Researcher: The target is a peptidase inhibitor I78 family protein from Pseudomonas.

Target sequence: MDRLTDEQVIDDFQHIIGQKYSQAILHEVQQESGRPVRAGHYGTTDYCPERINLEMDDQDAITGITFG

Starting binder: MSEEIERAFYELALEFAREAERSGKVDLKEKDDAVNAFQDYAVYSEVFPEIRRKNPNLSFSKALQAARAVMIRVLEERAAQ

Predicted structure:
């Protein structure tokens, strides 16, 4: 199966926003989307349009899903 | 940071660096890119969740900081050779 689009990822995974990050969530998003997933904040020097970024706060709660 | 955490990330960073040199997929001279790539490698590894499980007060952000600091040290050591 081909990888999910950005919109499909949001549709399928918006429910994780507010949940505490775990590696199980990381693997689920990666496996279901077919796309690379990065958790946490990184520098902006390695833009990757295929990548799904899981943003988190200081309490390990997922606060957003972004792309690039 | 505990010596156990540092040692685990250090061994993983050495593994990553050897693989990067063999594959050519990551240029270790591009330090910012190499540190970002190692961070991804670590987060997907079994090491990252194991360290956090053993150290429940260690936040994801602090674990990332530790992993990144270790990779910077490894890159500095390799540049000095």
């Amino acid at each position: 199966m081909d990888r999910l689009t950005d919109e499909q990822v949001i549709d399928d995974f918006q429910h994780i926003i507010g949940q505490k990050y775990s590696q199980a969530i990381l693997h689920e998003v990666q496996q279901e989307s077919g796309r690379p997933v990065r958790a946490g904040h990184y520098g902006t020097t390695d833009y990757c349009p295929e990548r799904i970024n899981l943003e988190m706060d200081d309490q390990d709660a997922i606060t957003g899903i972004t792309f690039g | 940071m505990s010596e156990e955490i540092e040692r685990a990330f250090y061994e993983l960073a050495l593994e990553f660096a050897r693989e990067a040199e063999r594959s050519g997929k990551v240029d270790l001279k591009e330090k910012d890119d190499a540190v970002n790539a190692f961070q991804d490698y670590a987060v997907y590894s079994e090491v990252f969740p194991e360290i956090r499980r053993k150290n429940p007060n260690l936040s994801f952000s602090k674990a990332l900081q530790a992993a990144r600091a270790v990779m910077i040290r490894v890159l500095e050591e390799r540049a000095a050779q």

Modeller: Every structure and effect here comes from a computed model of the interface, not from measurement.

Researcher: Binder N36, in helix 2, grazes target R38 and D46. Should N36->A go into the affinity-maturation round?

Modeller: Yes; it is predicted to boost binding and becomes the running best. Alanine brushes target R38, Y42 and T44, and binder D40 now packs against Y42. A smaller side chain probably lets the helix settle closer.

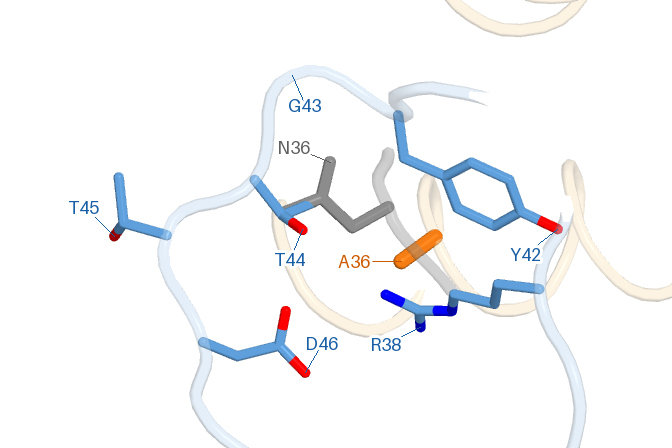
N36->A near target R38, Y42, T44 and D46, with the old side chain gray, the new one orange and target residues blue. These views use one predicted model apiece and draw its polar contacts as dashes; only those that persist from model to model count as bonds in the text.

Researcher: Binder R68, in helix 4, lightly touches target Y42. Is binding lost with R68->Y?

Modeller: Yes, predicted binding declines sharply, and no reliable pose emerges. So light a contact hardly explains that, though a rigid ring may fit worse than flexible arginine.

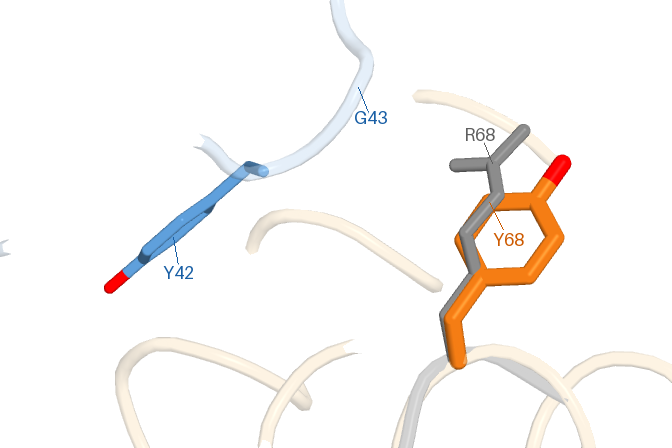
R68->Y, overlaid on the earlier pose, beside target Y42 and G43.

Researcher: Binder R52, in helix 3, forms a salt bridge with target D60. Is binding preserved, improved, or reduced following R52->Q?

Modeller: Improved, in the prediction, so it joins N36->A in the running best. Glutamine only skims target Y21 and D60. The salt bridge appears dispensable, but the contacts don't explain the gain.

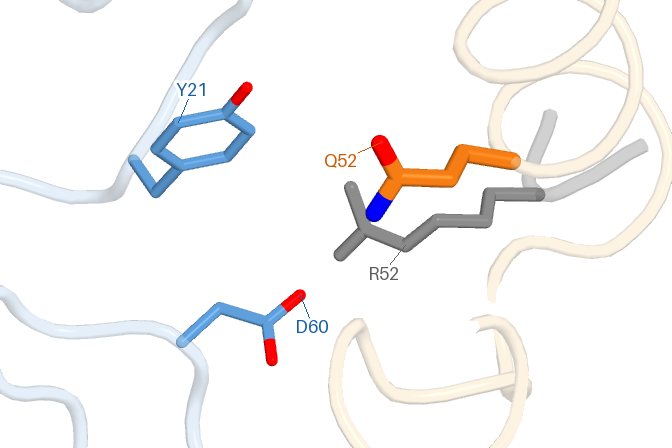
R52->Q beside target Y21 and D60.

Researcher: Binder Y44, in helix 2, rests on target L26 and H27 and hydrogen-bonds to Q23 and the V37 backbone. Is Y44->N worth taking forward?

Modeller: No; it is expected to undermine binding badly. Asparagine holds no lasting contact, and binder D40 loses its hydrogen bond to target Y42. The short amide probably cannot match tyrosine's surface or reach.

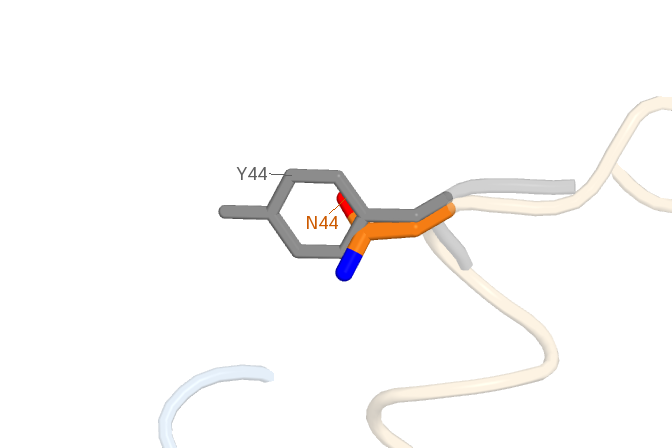
Y44->N, with the old binder overlaid on the new pose.

Researcher: Binder A8, in helix 1, has no regular target contact, while P49, in helix 3, lies against target Q23. Is binding lost with A8->K + P49->I?

Modeller: Yes, modelled binding falls steeply. Lysine stays off the target and isoleucine still meets Q23, but binder Y44 and S45 lose their backbone hydrogen bonds to Q23, while binder S61 gains bonds to target D60. Proline may shape the nearby backbone, though either mutation could be responsible.

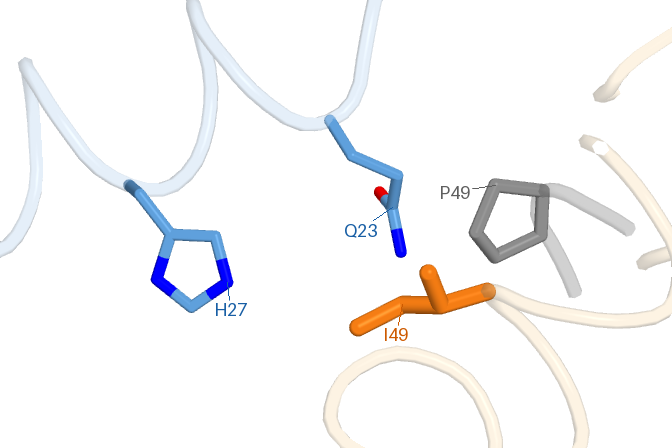
P49->I beside target Q23 and H27.

Researcher: Binder V43, in helix 2, makes a backbone hydrogen bond to target Q23, and L64, in helix 4, sits against target G40 and Y42. How does binding fare following V43->I + L64->V?

Modeller: It is greatly reduced in the prediction, with no dependable pose. Both stay hydrophobic, so shape may matter here, but their effects can't be separated.

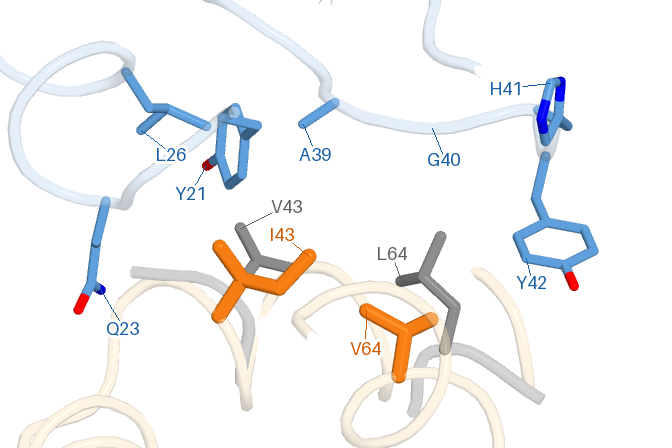
V43->I + L64->V near target Q23, L26, G40 and Y42.

Researcher: Binder Y44 contacts target Q23, L26, H27 and V37, and the loop residue S45 bonds to Q23 through its backbone. Should Y44->H + S45->P go into affinity maturation?

Modeller: No; predicted binding is much weaker. Histidine finds no stable contact, proline just grazes Q23, and binder P49 leaves it. New hydrogen bonds from binder Q39 and S61 to the target backbone don't compensate. Either the smaller ring or proline's constrained backbone could unseat this segment.

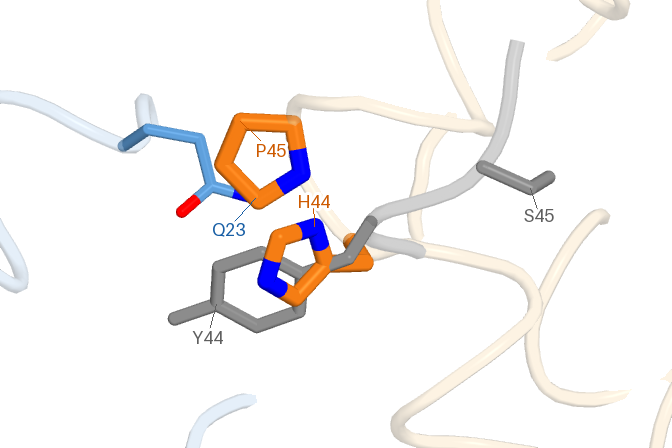
Y44->H + S45->P near target Q23, with the old binder overlaid on the new pose.

Researcher: Binder A36 brushes target R38, Y42 and T44. Is binding lost with the reversion A36->N?

Modeller: Yes, computed binding drops heavily. Asparagine packs and hydrogen-bonds with T44, but binder Q39 and D40 lose their hold on Y42. That one local gain seems to cost the neighbours more valuable contacts.

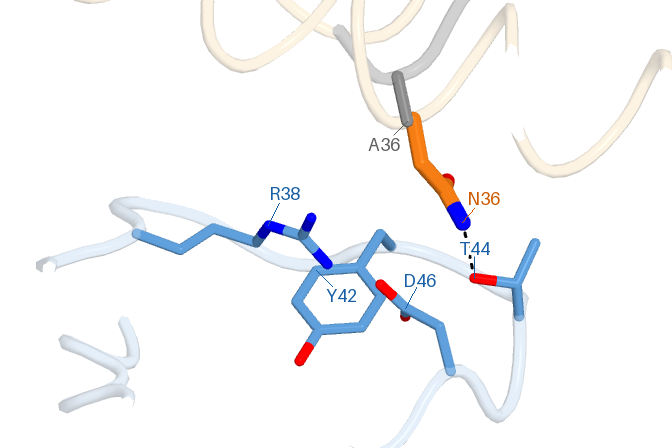
A36->N among target R38, Y42, T44 and D46.

Researcher: Binder L58, in a loop, makes glancing contact with target D60. Is binding preserved, improved, or reduced following L58->R?

Modeller: Strongly reduced, the model predicts. The binder adopts a different pose, with arginine forming salt bridges to target D12 and E32. The added charge may favor that other acidic patch at the original interface's expense.

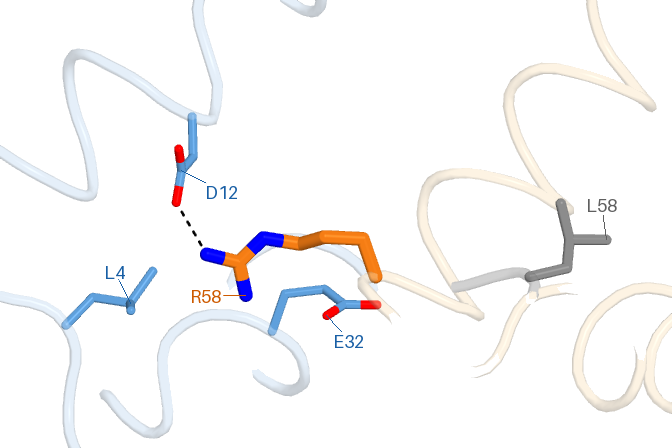
L58->R near target L4, D12 and E32, with the old binder overlaid on the new pose.

Researcher: Binder V43 has its backbone bond to target Q23. Does V43->D belong in the maturation round?

Modeller: No; it is predicted to hurt binding severely. Aspartate keeps that bond, adds one to target Y21 and meets L26. Despite further gains at target T44 and D60, binder D40 stops packing on Y42 and binder Y44 loses its Q23 bond. A charge probably suits this rather hydrophobic spot poorly.

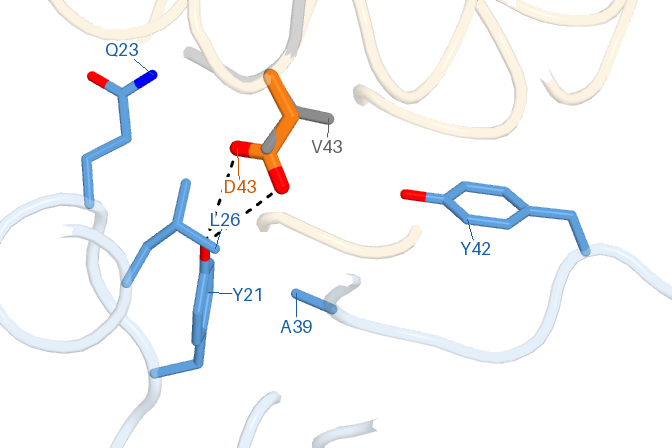
V43->D among target Y21, Q23, L26 and Y42.

Researcher: Binder L64 rests against target G40 and Y42. Is binding lost with L64->R?

Modeller: Yes, expected binding plunges, and the model cannot place the binder with confidence. A long, charged side chain likely fits badly where leucine covers a glycine and an aromatic ring.

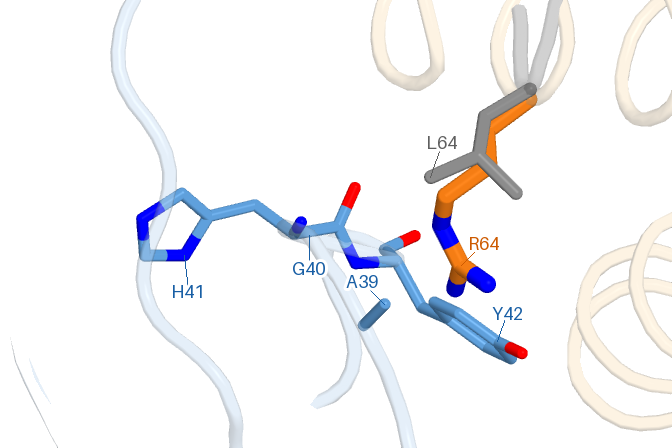
L64->R, overlaid on the earlier pose, beside target G40, H41 and Y42.

Researcher: Binder Y44 spans target L26, H27 and the V37 backbone. What happens to binding following Y44->A?

Modeller: It is predicted to fall a long way, leaving no trustworthy pose. Alanine removes both ring and hydroxyl. Together with the asparagine mutant, this suggests tyrosine is an anchor.

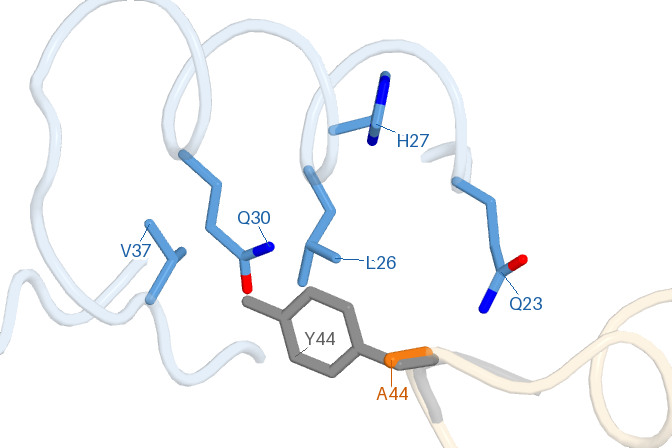
Y44->A facing target Q23, L26, H27 and V37.

Researcher: Should V43->P, again at the binder residue whose backbone bonds to target Q23, go forward?

Modeller: No; modelled binding is far weaker and the pose is uncertain. Proline lacks a backbone NH and may distort helix 2 right beside binder Y44.

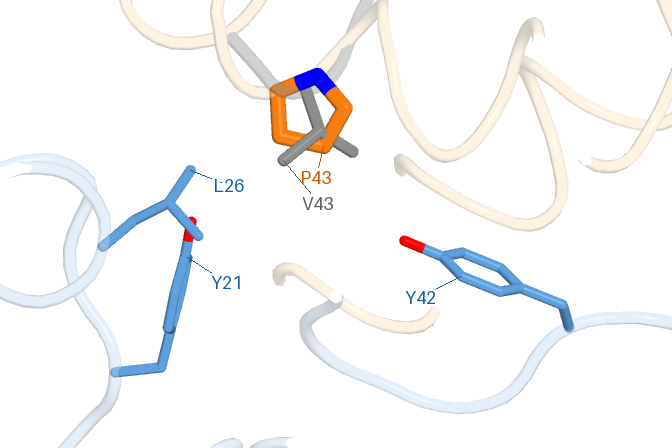
V43->P near target Y21, L26 and Y42.

Researcher: Binder D40, in helix 2, packs against target R38 and Y42, with a salt bridge to the first and a hydrogen bond to the second. Is binding lost with D40->W?

Modeller: Yes, a large loss is predicted, without a settled pose. Tryptophan cannot supply the negative charge that pairs with R38, and its bulk probably crowds the site.

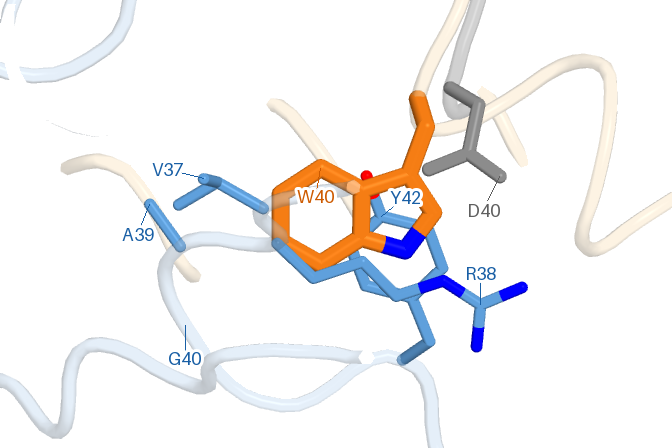
D40->W, overlaid on the earlier pose, near target R38 and Y42.

Researcher: Binder D40 holds target R38 and Y42, while L64 covers target G40 and Y42. Is binding preserved, improved, or reduced following D40->Y + L64->T?

Modeller: Much reduced, by prediction, and no clear pose forms. Tyrosine removes the charge and threonine shrinks the hydrophobic surface; either could be enough.

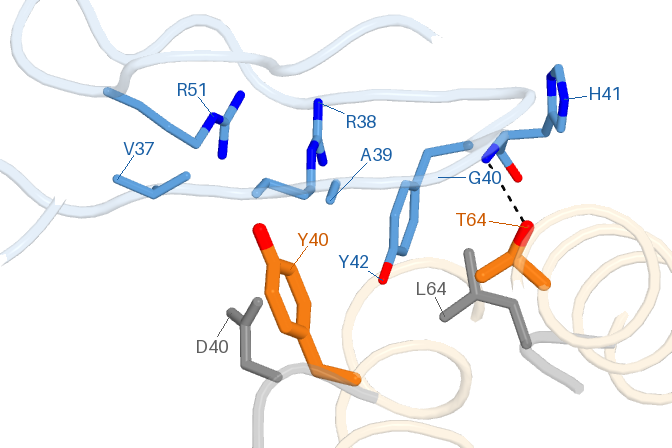
D40->Y + L64->T near target R38, G40 and Y42.

Researcher: Would you take L64->W forward, putting a larger hydrophobe against target G40 and Y42?

Modeller: No; computed binding suffers greatly. Tryptophan only grazes Y42, and binder D40 loses both its packing and its hydrogen bond there. The ring seems too large for leucine's space.

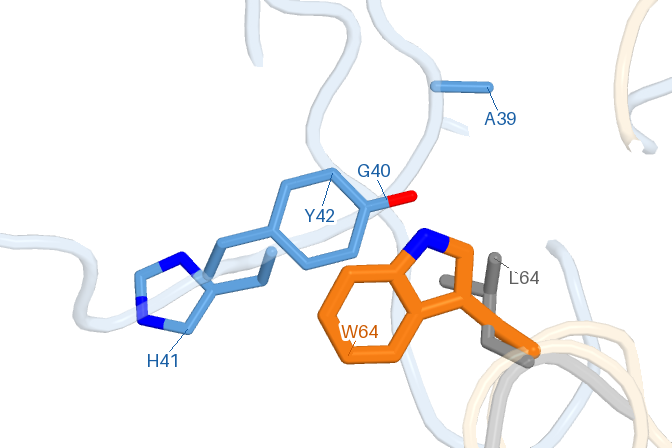
L64->W beside target G40, H41 and Y42.

Researcher: Is binding lost with L64->A, a smaller side chain over the same target G40 and Y42?

Modeller: Yes, it declines steeply in the model, with no convincing pose. Alanine probably leaves a gap. As larger replacements also fare poorly, the site appears to need leucine's size and shape.

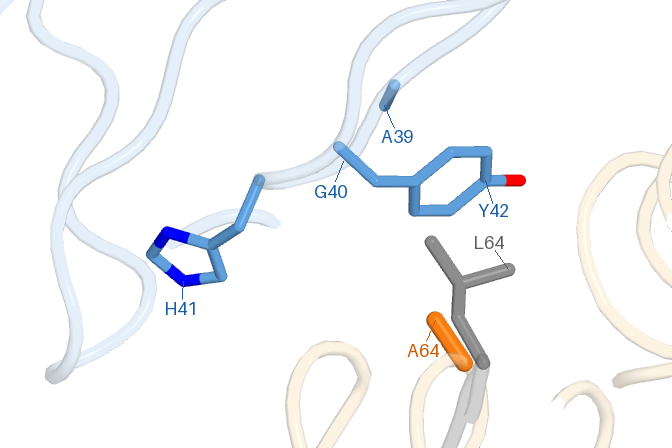
L64->A beside target G40, H41 and Y42.

Researcher: Binder A36 sits lightly against target R38, Y42 and T44. Is binding preserved, improved, or reduced following A36->Q?

Modeller: Sharply reduced, according to the prediction, and the binder's placement is unreliable. As with asparagine, there is probably too little room for an amide side chain.

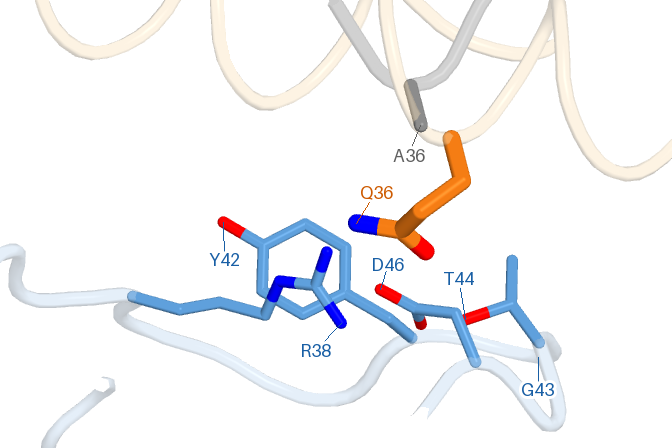
A36->Q among target R38, Y42, T44 and D46.

Researcher: In helix 2, binder V35 has no consistent target contact and Q39 leans on target Y42. Should V35->I + Q39->M go into the affinity-maturation round?

Modeller: Yes; the pair is predicted to boost binding and becomes the running best. Isoleucine reaches target T44, and methionine keeps the Y42 packing. Binder D32 gains hydrogen bonds to target T45, although it nears the like-charged D46. More hydrophobic cover on this target loop may help, but neither mutation can be credited alone.

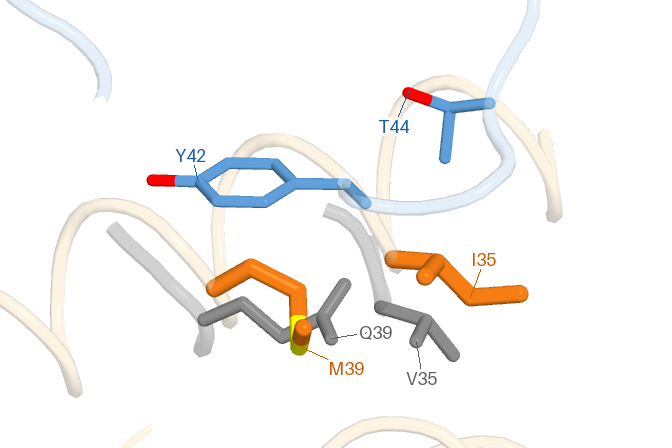
V35->I + Q39->M beside target Y42 and T44.

Researcher: Which design is best overall?

Modeller: The one carrying V35->I + N36->A + Q39->M + R52->Q. Its interface is confidently modelled, and it is predicted to bind far better than the start.

Final binder: MSEEIERAFYELALEFAREAERSGKVDLKEKDDAIAAFMDYAVYSEVFPEIQRKNPNLSFSKALQAARAVMIRVLEERAAQ

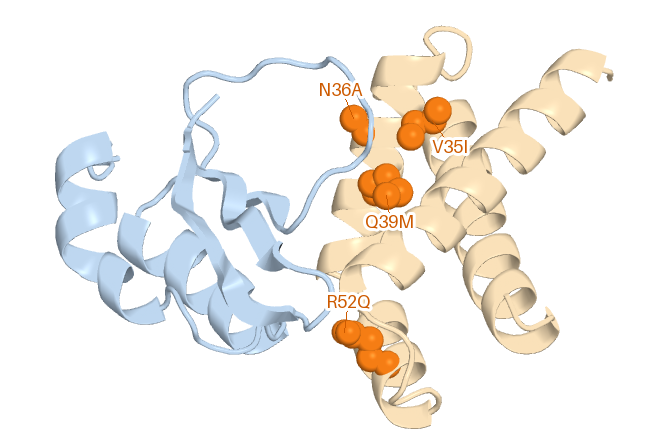
The final complex, with the target pale blue, the binder pale orange and the changed side chains as orange spheres.

Researcher: What does this target want from a binder?

Modeller: The predictions favor close packing around target Y42, supplied by binder M39, D40, V43 and L64. They favor a small acid at binder position 40 to pair with target R38, valine at 43, and leucine at 64 over target G40. Binder position 36 does best as alanine, with isoleucine at 35 and methionine at 39 favored as a pair. Arginine at 68 is worth keeping, and in the final model it bonds to the backbone of target Y42 and G43.

Along the target helix, they favor tyrosine at binder position 44, covering L26 and H27 and reaching the V37 backbone, while the binder backbone from 43 to 45 holds target Q23. Binder F60 packs against target Y21, A39 and M56, though no mutant tests it. Glutamine is preferred to arginine at binder position 52.

The predictions argue against amides at binder position 36, aromatics at 40, charge or proline at 43, smaller residues at 44, arginine at 58 and resizing 64. An extra hydrogen bond or salt bridge is not favored when it costs the contacts around target Y42 and Q23.